Scientist: The target is a HIRAN domain-containing protein from Macrococcus bohemicus: MEGNIVTYVAYTNKHSENFDASINEHAKTYKRKKYDGKSKKQILSLLEDYTKIYRYNAIRTIQVKFELEPENEYDENAVRVLFRKRVIGYVPKEHSKMVHDLIRDNKNVKGTLVFSDAYYMTLDDYEELIEEKGDYYHTELYICVE

The starting design is a 93-residue minibinder: NKELKFLFDFFYQFIDFVEFFAEEHFDEKEKAAFEKILDKAVDELQGAKSNEEAIEEAFFSFLSDLKSKFPDFFEEIQKRFKKNQRSESELEQ

Folding the sequences together gives this model.
């Protein structure tokens, strides 16, 4: 596990349709219930202590692959992150060259993704329970070479 | 219970591990058969909850189903998992 990069997935908000599709596929495959199957009463109780209750929270998976994007006008070292075959964002700029060079050199680069859904429940201004879609997905991305 | 959560999470991560390699290796008919094995494993894990014996039985059943239906794939998974375990053990040292 030496040489592990601990980072996140950049630009997930630009790929929300793909990320939502892969999350739904994961949830269906692994029979994950929205909000862990909690009732409205249970979610309201949690909202006494938390601002937001995420639909899927801190889900770990290795269904992650990387693709080089040499044609990228902004970063020739850009590396796409795929979750269940769909592009969900990029390796952050501060790590992109290292990860790019490892893949170019045919190293076995693997990723582990921990994600939370962008959808969450919260209280509106009238203290009524609503579901909203946030601006981005909370992600942790662990990159290592085998 | 911390130990039971670890066992549950381990089996879950192992299923995720197996699915990762299955996606690259099976045609459409094989994927359908694999999906039934995977679906059964997920059902059994979810039904086992915090019962250690039930979690272990579900894990063994999953391995048995894979070995029976996809013996060559099962052998590949064993190789990849053993390599993964060696790396983890070396880090623990």
């Amino acid at each position: 596990m030496e040489g592990n990069i601990v980072t996140y997935v950049a630009y997930t908000n630009k790929h929300s349709e793909n990320f939502d599709a892969s999350i739904n596929e994961h949830a269906k495959t692994y029979k994950r219930k929205k909000y862990d199957g909690k009732s409205k009463k249970q979610i309201l109780s949690l909202l006494e202590d938390y601002t937001k209750i995420y639909r899927y929270n801190a889900i770990r998976t290795i269904q992650v692959k990387f693709e080089l994007e040499p044609e990228n006008e902004y970063d020739e070292n850009a590396v796409r992150v795929l979750f269940r075959k769909r592009v969900i964002g990029y390796v952050p700029k501060e790590h992109s060259k290292m990860v790019h060079d490892l893949i170019r050199d045919n190293k076995n680069v693997k990723g582990t993704l921990v994600f939370s859904d962008a959808y969450y429940m919260t209280l509106d201004d009238y203290e009524e329970l609503i579901e909203e879609k946030g601006d981005y997905y909370h992600t942790e991305l662990y990159i290592c070479v085998e | 219970n911390k130990e039971l959560k670890f066992l549950f999470d381990f089996f879950y991560q192992f299923i995720d591990f197996v699915e990762f390699f299955a996606e690259e290796h099976f045609d459409e008919k094989e994927k359908a058969a694999f999906e039934k094995i995977l679906d059964k494993a997920v059902d059994e894990l979810q039904g086992a909850k915090s019962n250690e014996e039930a979690i272990e039985e579900a894990f063994f059943s999953f391995l048995s189903d894979l070995k029976s239906k996809f013996p060559d794939f099962f052998e590949e998974i064993q190789k990849r998992f053993k390599k993964n375990q060696r790396s983890e053990s070396e880090l623990e040292q």

How does it sit?

Colleague: Binder helix 1 lies across target Y30 and the strand region from R60 to K65, with binder D16 hydrogen-bonding in the middle. Helix 2 meets target Y30 and K31, and helix 4 reaches target K110. All structures and binding outcomes here are computed, not measured.

Scientist: Suppose the binder carries E19N. Does it bind more poorly?

Colleague: No, it is predicted to bind better. Asparagine in helix 1 gives up a salt bridge to target R84 but keeps the hydrogen bond to target Y30, which binder D16 now also engages. A shorter, neutral neighbour may help that aspartate settle. E19N is kept.

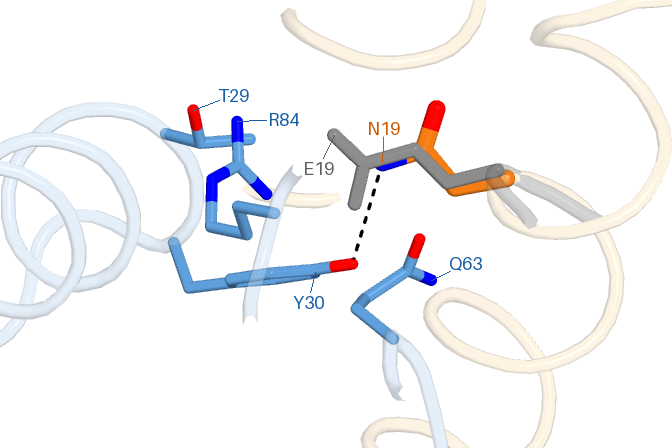
E19N, with the old side chain gray, the new one orange, and target T29, Y30, Q63 and R84 blue. In every panel, a dashed line is a polar contact in that particular model; only those that persist from model to model count as bonds in the text.

Scientist: How would you classify the effect of Y12F/D16E/F21L?

Colleague: Predicted binding decreases sharply, leaving no reliable pose. In helix 1, Y12 loses the hydroxyl that bonds to target H26 and R32, while a longer acid may misfit D16's network with target Y30, T61, I62 and Q63. Binder F21 only grazes target K110. Blame can't be divided, and all are dropped.

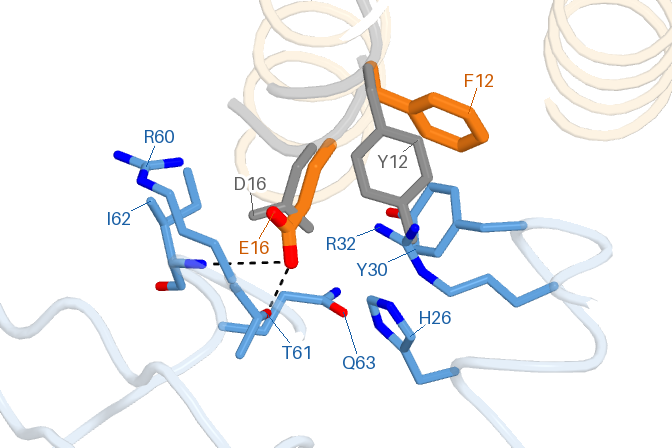
D16E and Y12F with target H26, Y30, R32 and T61 to Q63.

Scientist: Does E23V cost us anything?

Colleague: Yes, a great deal of predicted binding, so it is rejected. This helix 1 glutamate rests against target K85 and pairs with its charge. Valine cannot form that salt bridge, which may be why no dependable pose emerges.

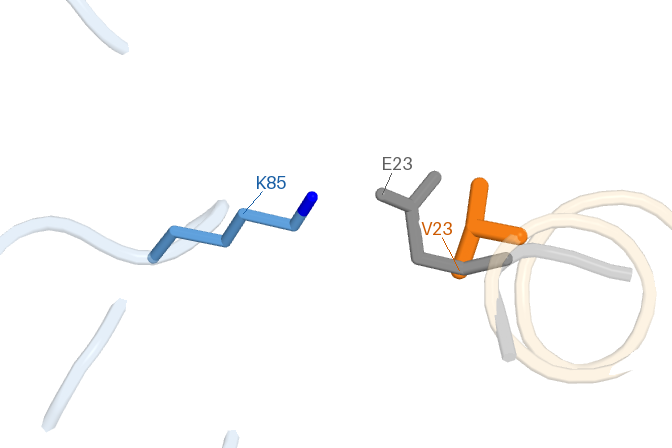
E23V beside target K85.

Scientist: Would K83F make a poorer binder?

Colleague: No, it is predicted to be about as good. The helix 4 lysine just brushes target E146, and phenylalanine finds no lasting partner. The running best stands.

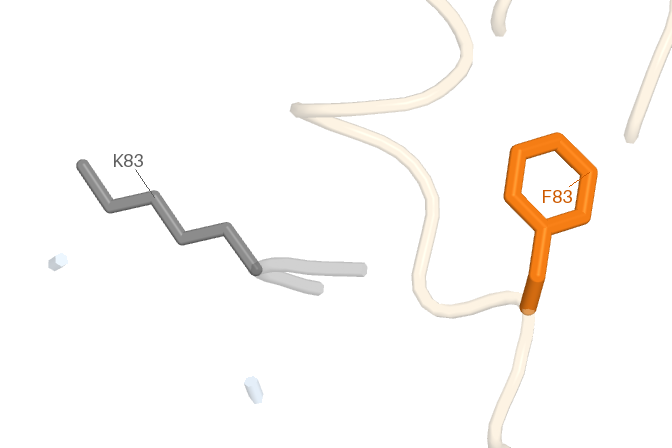
K83F, with the old binder laid onto the new pose.

Scientist: With Q13F, is binding increased, decreased or unchanged?

Colleague: Increased, in the prediction. Glutamine in helix 1 leans on target R60, whereas the ring also reaches I62, plausibly burying more nonpolar surface. Binder R80 gains a salt bridge to target E146. Binder Y12 trades its bonds to target H26 and R32 for one to the Y30 backbone, which binder Q46 releases. Q13F carries forward.

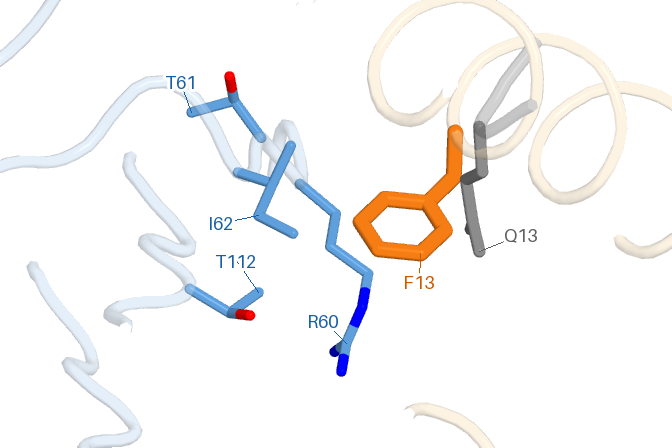
Q13F with target R60, T61, I62 and T112.

Scientist: Is there a cost to V42I?

Colleague: No, predicted binding holds. Either side chain in helix 2 nestles against target Y30 and K31, so the extra carbon seems tolerated without helping. Valine stays.

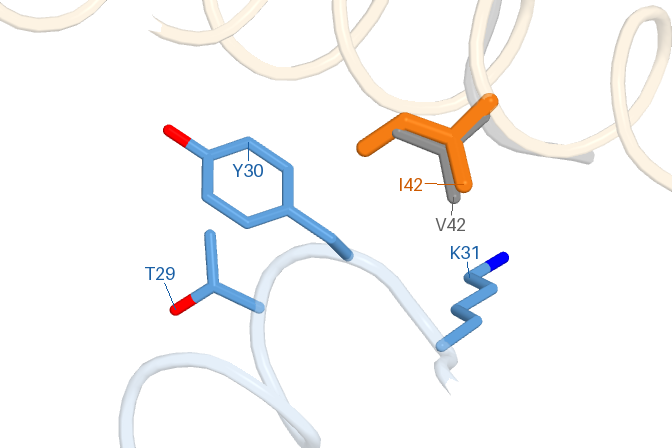
V42I with target T29, Y30 and K31.

Scientist: Suppose E24Q is present. Does binding suffer?

Colleague: No, it is expected to stay much the same. Despite its starting salt bridge to target K65, this helix 1 glutamate has no persistent contact in the running best, and neither does glutamine. E24 remains.

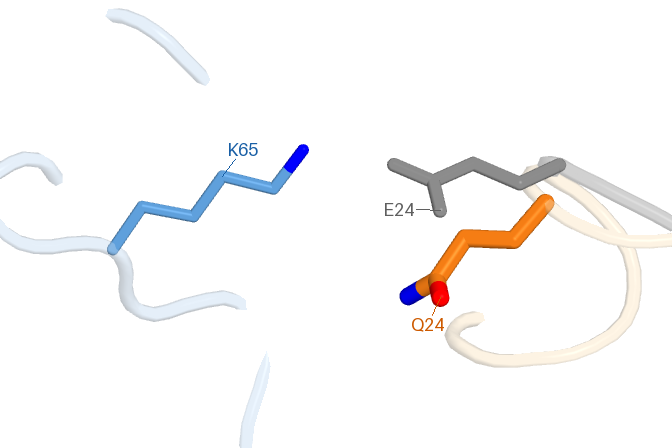
E24Q near target K65.

Scientist: Where does F20A/E24S/K83Q fall?

Colleague: Predicted binding decreases, so the set is dropped. F20 in helix 1 covers target I62, Q63 and K65, while alanine scarcely reaches the first two. Binder D16's side chain also loses target Q63, and binder position 83 leaves target E146. Position 24 stays unengaged. The missing ring is a likely cause, though it isn't isolated.

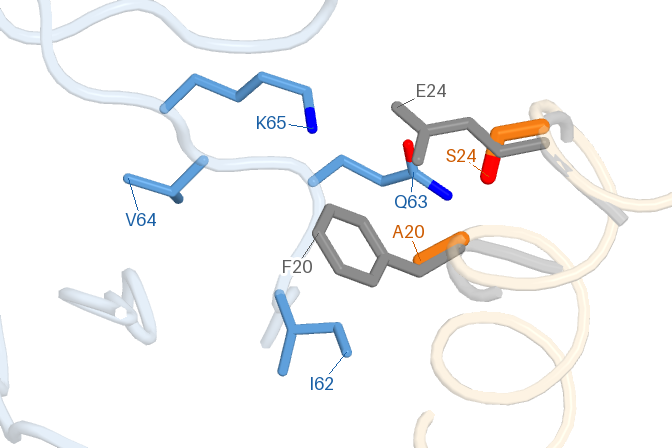
F20A and E24S with target I62 to K65.

Scientist: Do we lose anything with L91N?

Colleague: No, modelled binding holds. Leucine in helix 4 touches target N4 and V6, and asparagine keeps only N4, suggesting that the V6 contact contributes little here. The edit isn't kept.

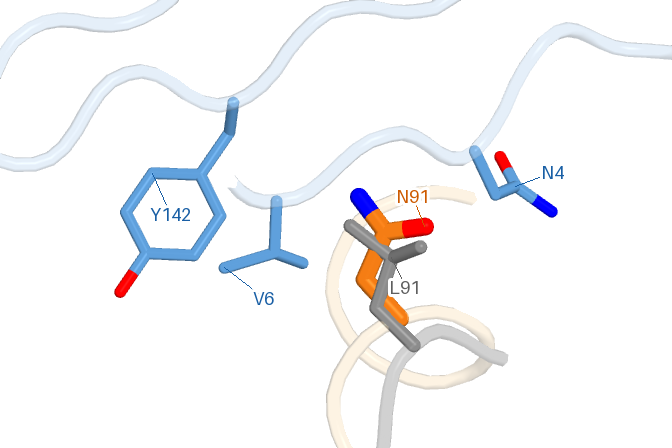
L91N with target N4, V6 and Y142.

Scientist: Would D16A/F20L/L91F weaken the binder?

Colleague: Yes, it is predicted to be far poorer, with no trustworthy placement. Alanine cannot make D16's side-chain hydrogen bonds, leucine replaces the ring over target I62, and position 91 grows bulkier beside target V6. I suspect the lost network, but any could contribute. All are discarded.

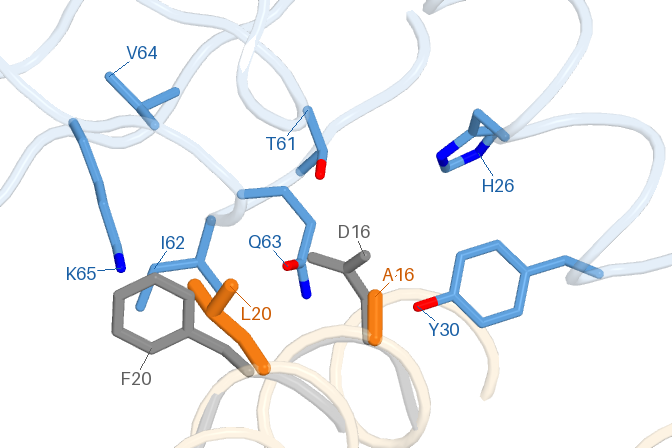
D16A and F20L laid onto the earlier pose, with target Y30 and T61 to K65.

Scientist: Which way does V42K move binding?

Colleague: Steeply down, by prediction, and the pose becomes uncertain. Valine and isoleucine both fit against target Y30 and K31. Lysine probably brings too much length and a positive charge next to the target's lysine. V42 stays.

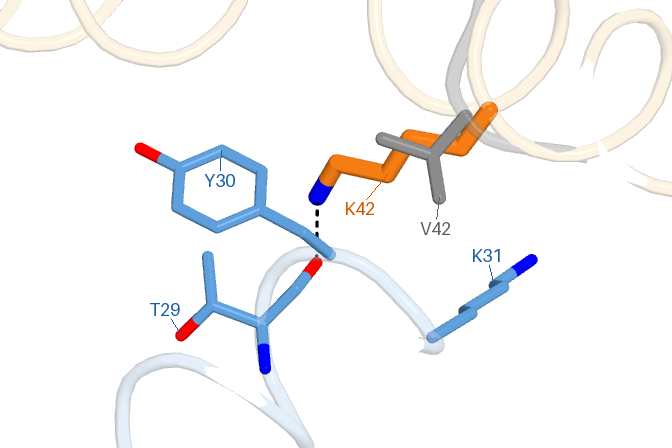
V42K with target T29, Y30 and K31.

Scientist: Does F13M/I15N/L91K carry a penalty?

Colleague: Yes, a large predicted loss, with no settled pose. The set removes the ring on target R60 and I62, turns helix 1's nonpolar contact with target Y30 polar, and puts a charge by target V6. Together they probably erode hydrophobic packing, and none is kept.

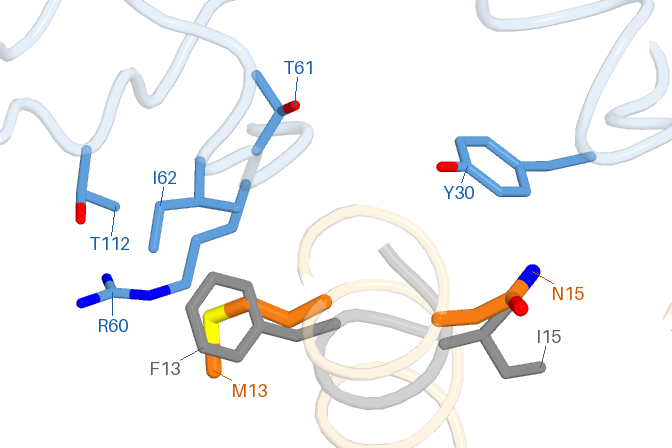
F13M and I15N laid onto the earlier pose, with target Y30, R60 and I62.

Scientist: Suppose we have N84H/Q85E/L91M. Is that a poorer binder?

Colleague: No, a better one in the prediction. All lie in helix 4. Methionine retains target N4 and V6 and adds Y142 and C144, perhaps because its flexible chain follows the strand surface. Binder H84 skims target I62, K110 and T112, position 85 remains unengaged, and binder K83 leaves target E146. Methionine looks the likeliest contributor, but this round cannot separate them. All join the running best.

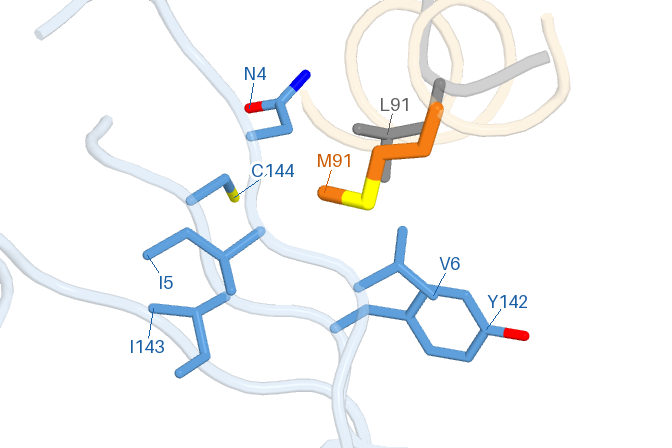
L91M with target N4, V6, Y142 and C144.

Scientist: How do you classify Y12S/F13K/F20L?

Colleague: As a large decrease in predicted binding, without a credible pose. Helix 1 loses the rings that meet target Y30, R32 and the I62 region, and the new lysine may repel target R60. Their shares are unknown, and the set is rejected.

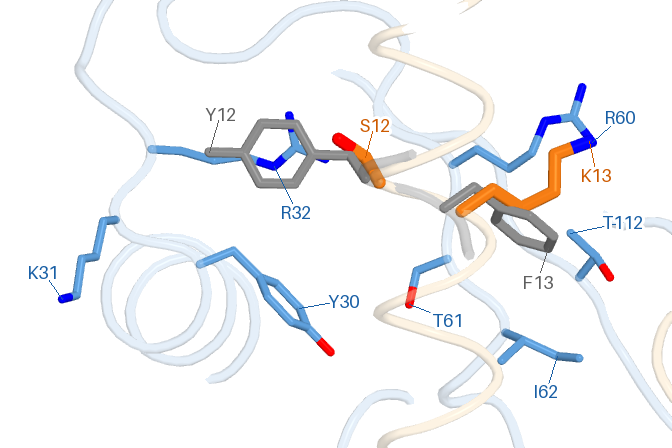
F13K and Y12S laid onto the earlier pose, with target Y30, R32, R60 and I62.

Scientist: Does Q46N/S64A/E88L cost anything?

Colleague: No, it gains predicted binding. In helix 2, asparagine turns a glancing contact into a hydrogen bond to the target's Y30 backbone. In helix 4, leucine exchanges a salt bridge with target R60 for packing against Y142. Position 64 in helix 3 has no steady contact either way. Binder Y12 also shifts from the target's Y30 backbone to H26 and I59. The edits share the credit and carry forward.

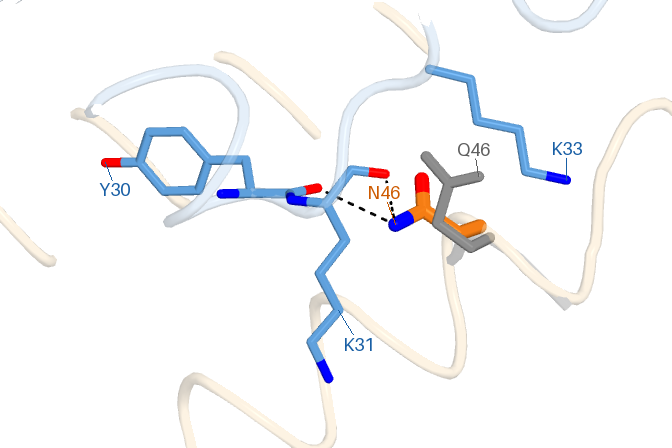
Q46N with target Y30, K31 and K33.

Scientist: Would the binder be poorer with Y12R/I15L/E92R?

Colleague: Yes, predicted binding falls. Binder Y12 fits among target H26, Y30, R32 and I59, whereas arginine keeps only R32, a like charge. Leucine at 15 hardly reaches target Y30. In helix 4, reversing E92's charge removes its salt bridge to target R60, and binder H84 loses its bond to target T112. Repulsion and looser packing may both matter. None is adopted.

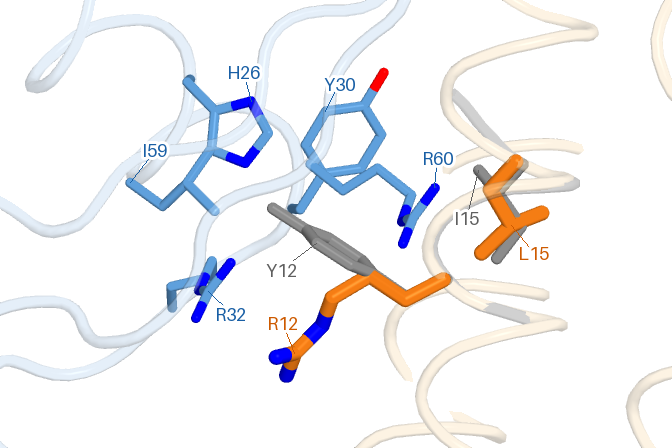
Y12R and I15L with target H26, Y30, R32 and I59.

Scientist: Is binding up, down or unchanged with F6K?

Colleague: Essentially unchanged, as modelled. Neither residue at this helix 1 position holds onto the target. Binder Y12 moves from target H26 and I59 back to the Y30 backbone, for no reason evident in the contacts. F6 stays.

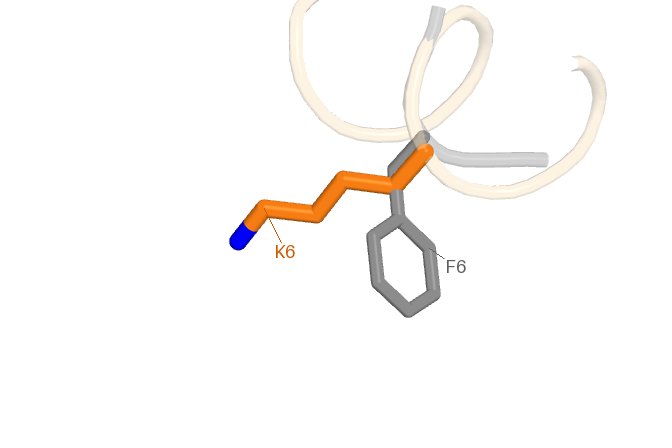
F6K on the binder.

Scientist: Which design is best overall?

Colleague: The one carrying Q13F/E19N/Q46N/S64A/N84H/Q85E/E88L/L91M, predicted to bind far better than the start, with a confidently modelled interface: NKELKFLFDFFYFFIDFVNFFAEEHFDEKEKAAFEKILDKAVDELNGAKSNEEAIEEAFFSFLADLKSKFPDFFEEIQKRFKKHERSLSEMEQ

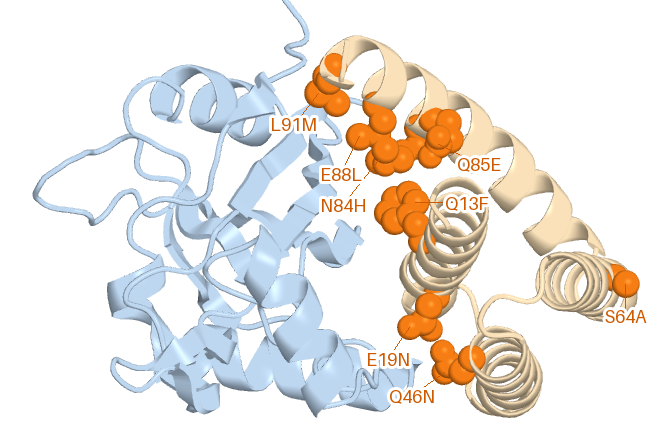
The final complex, with the target pale blue, the binder pale orange and side chains changed from the start as orange spheres.

Scientist: What does this target want from a binder?

Colleague: The predictions favor a helix 1 with aromatics around a polar centre. Binder Y12 sits by target H26 and R32, while binder F13, F17 and F20 gather around target I62. Binder D16 bonds to target Y30 and T61 to Q63, with the binder's neutral N19 and nonpolar I15 also meeting that tyrosine.

In helix 2, they favor valine or isoleucine at 42, acids at 39 and 43 facing target K31, and asparagine at 46 for the backbone bond. In helix 4, the favored design puts hydrophobic L88 and M91 against target Y142, and acidic E92 by target R60.

They disfavor lysine at binder position 42 and valine at 23, although E23 has no steady contact in the final model. On the evidence of combined edits only, they also argue against replacing binder D16, removing the rings at 12, 13 and 20, or placing positive charges near target R32 and R60.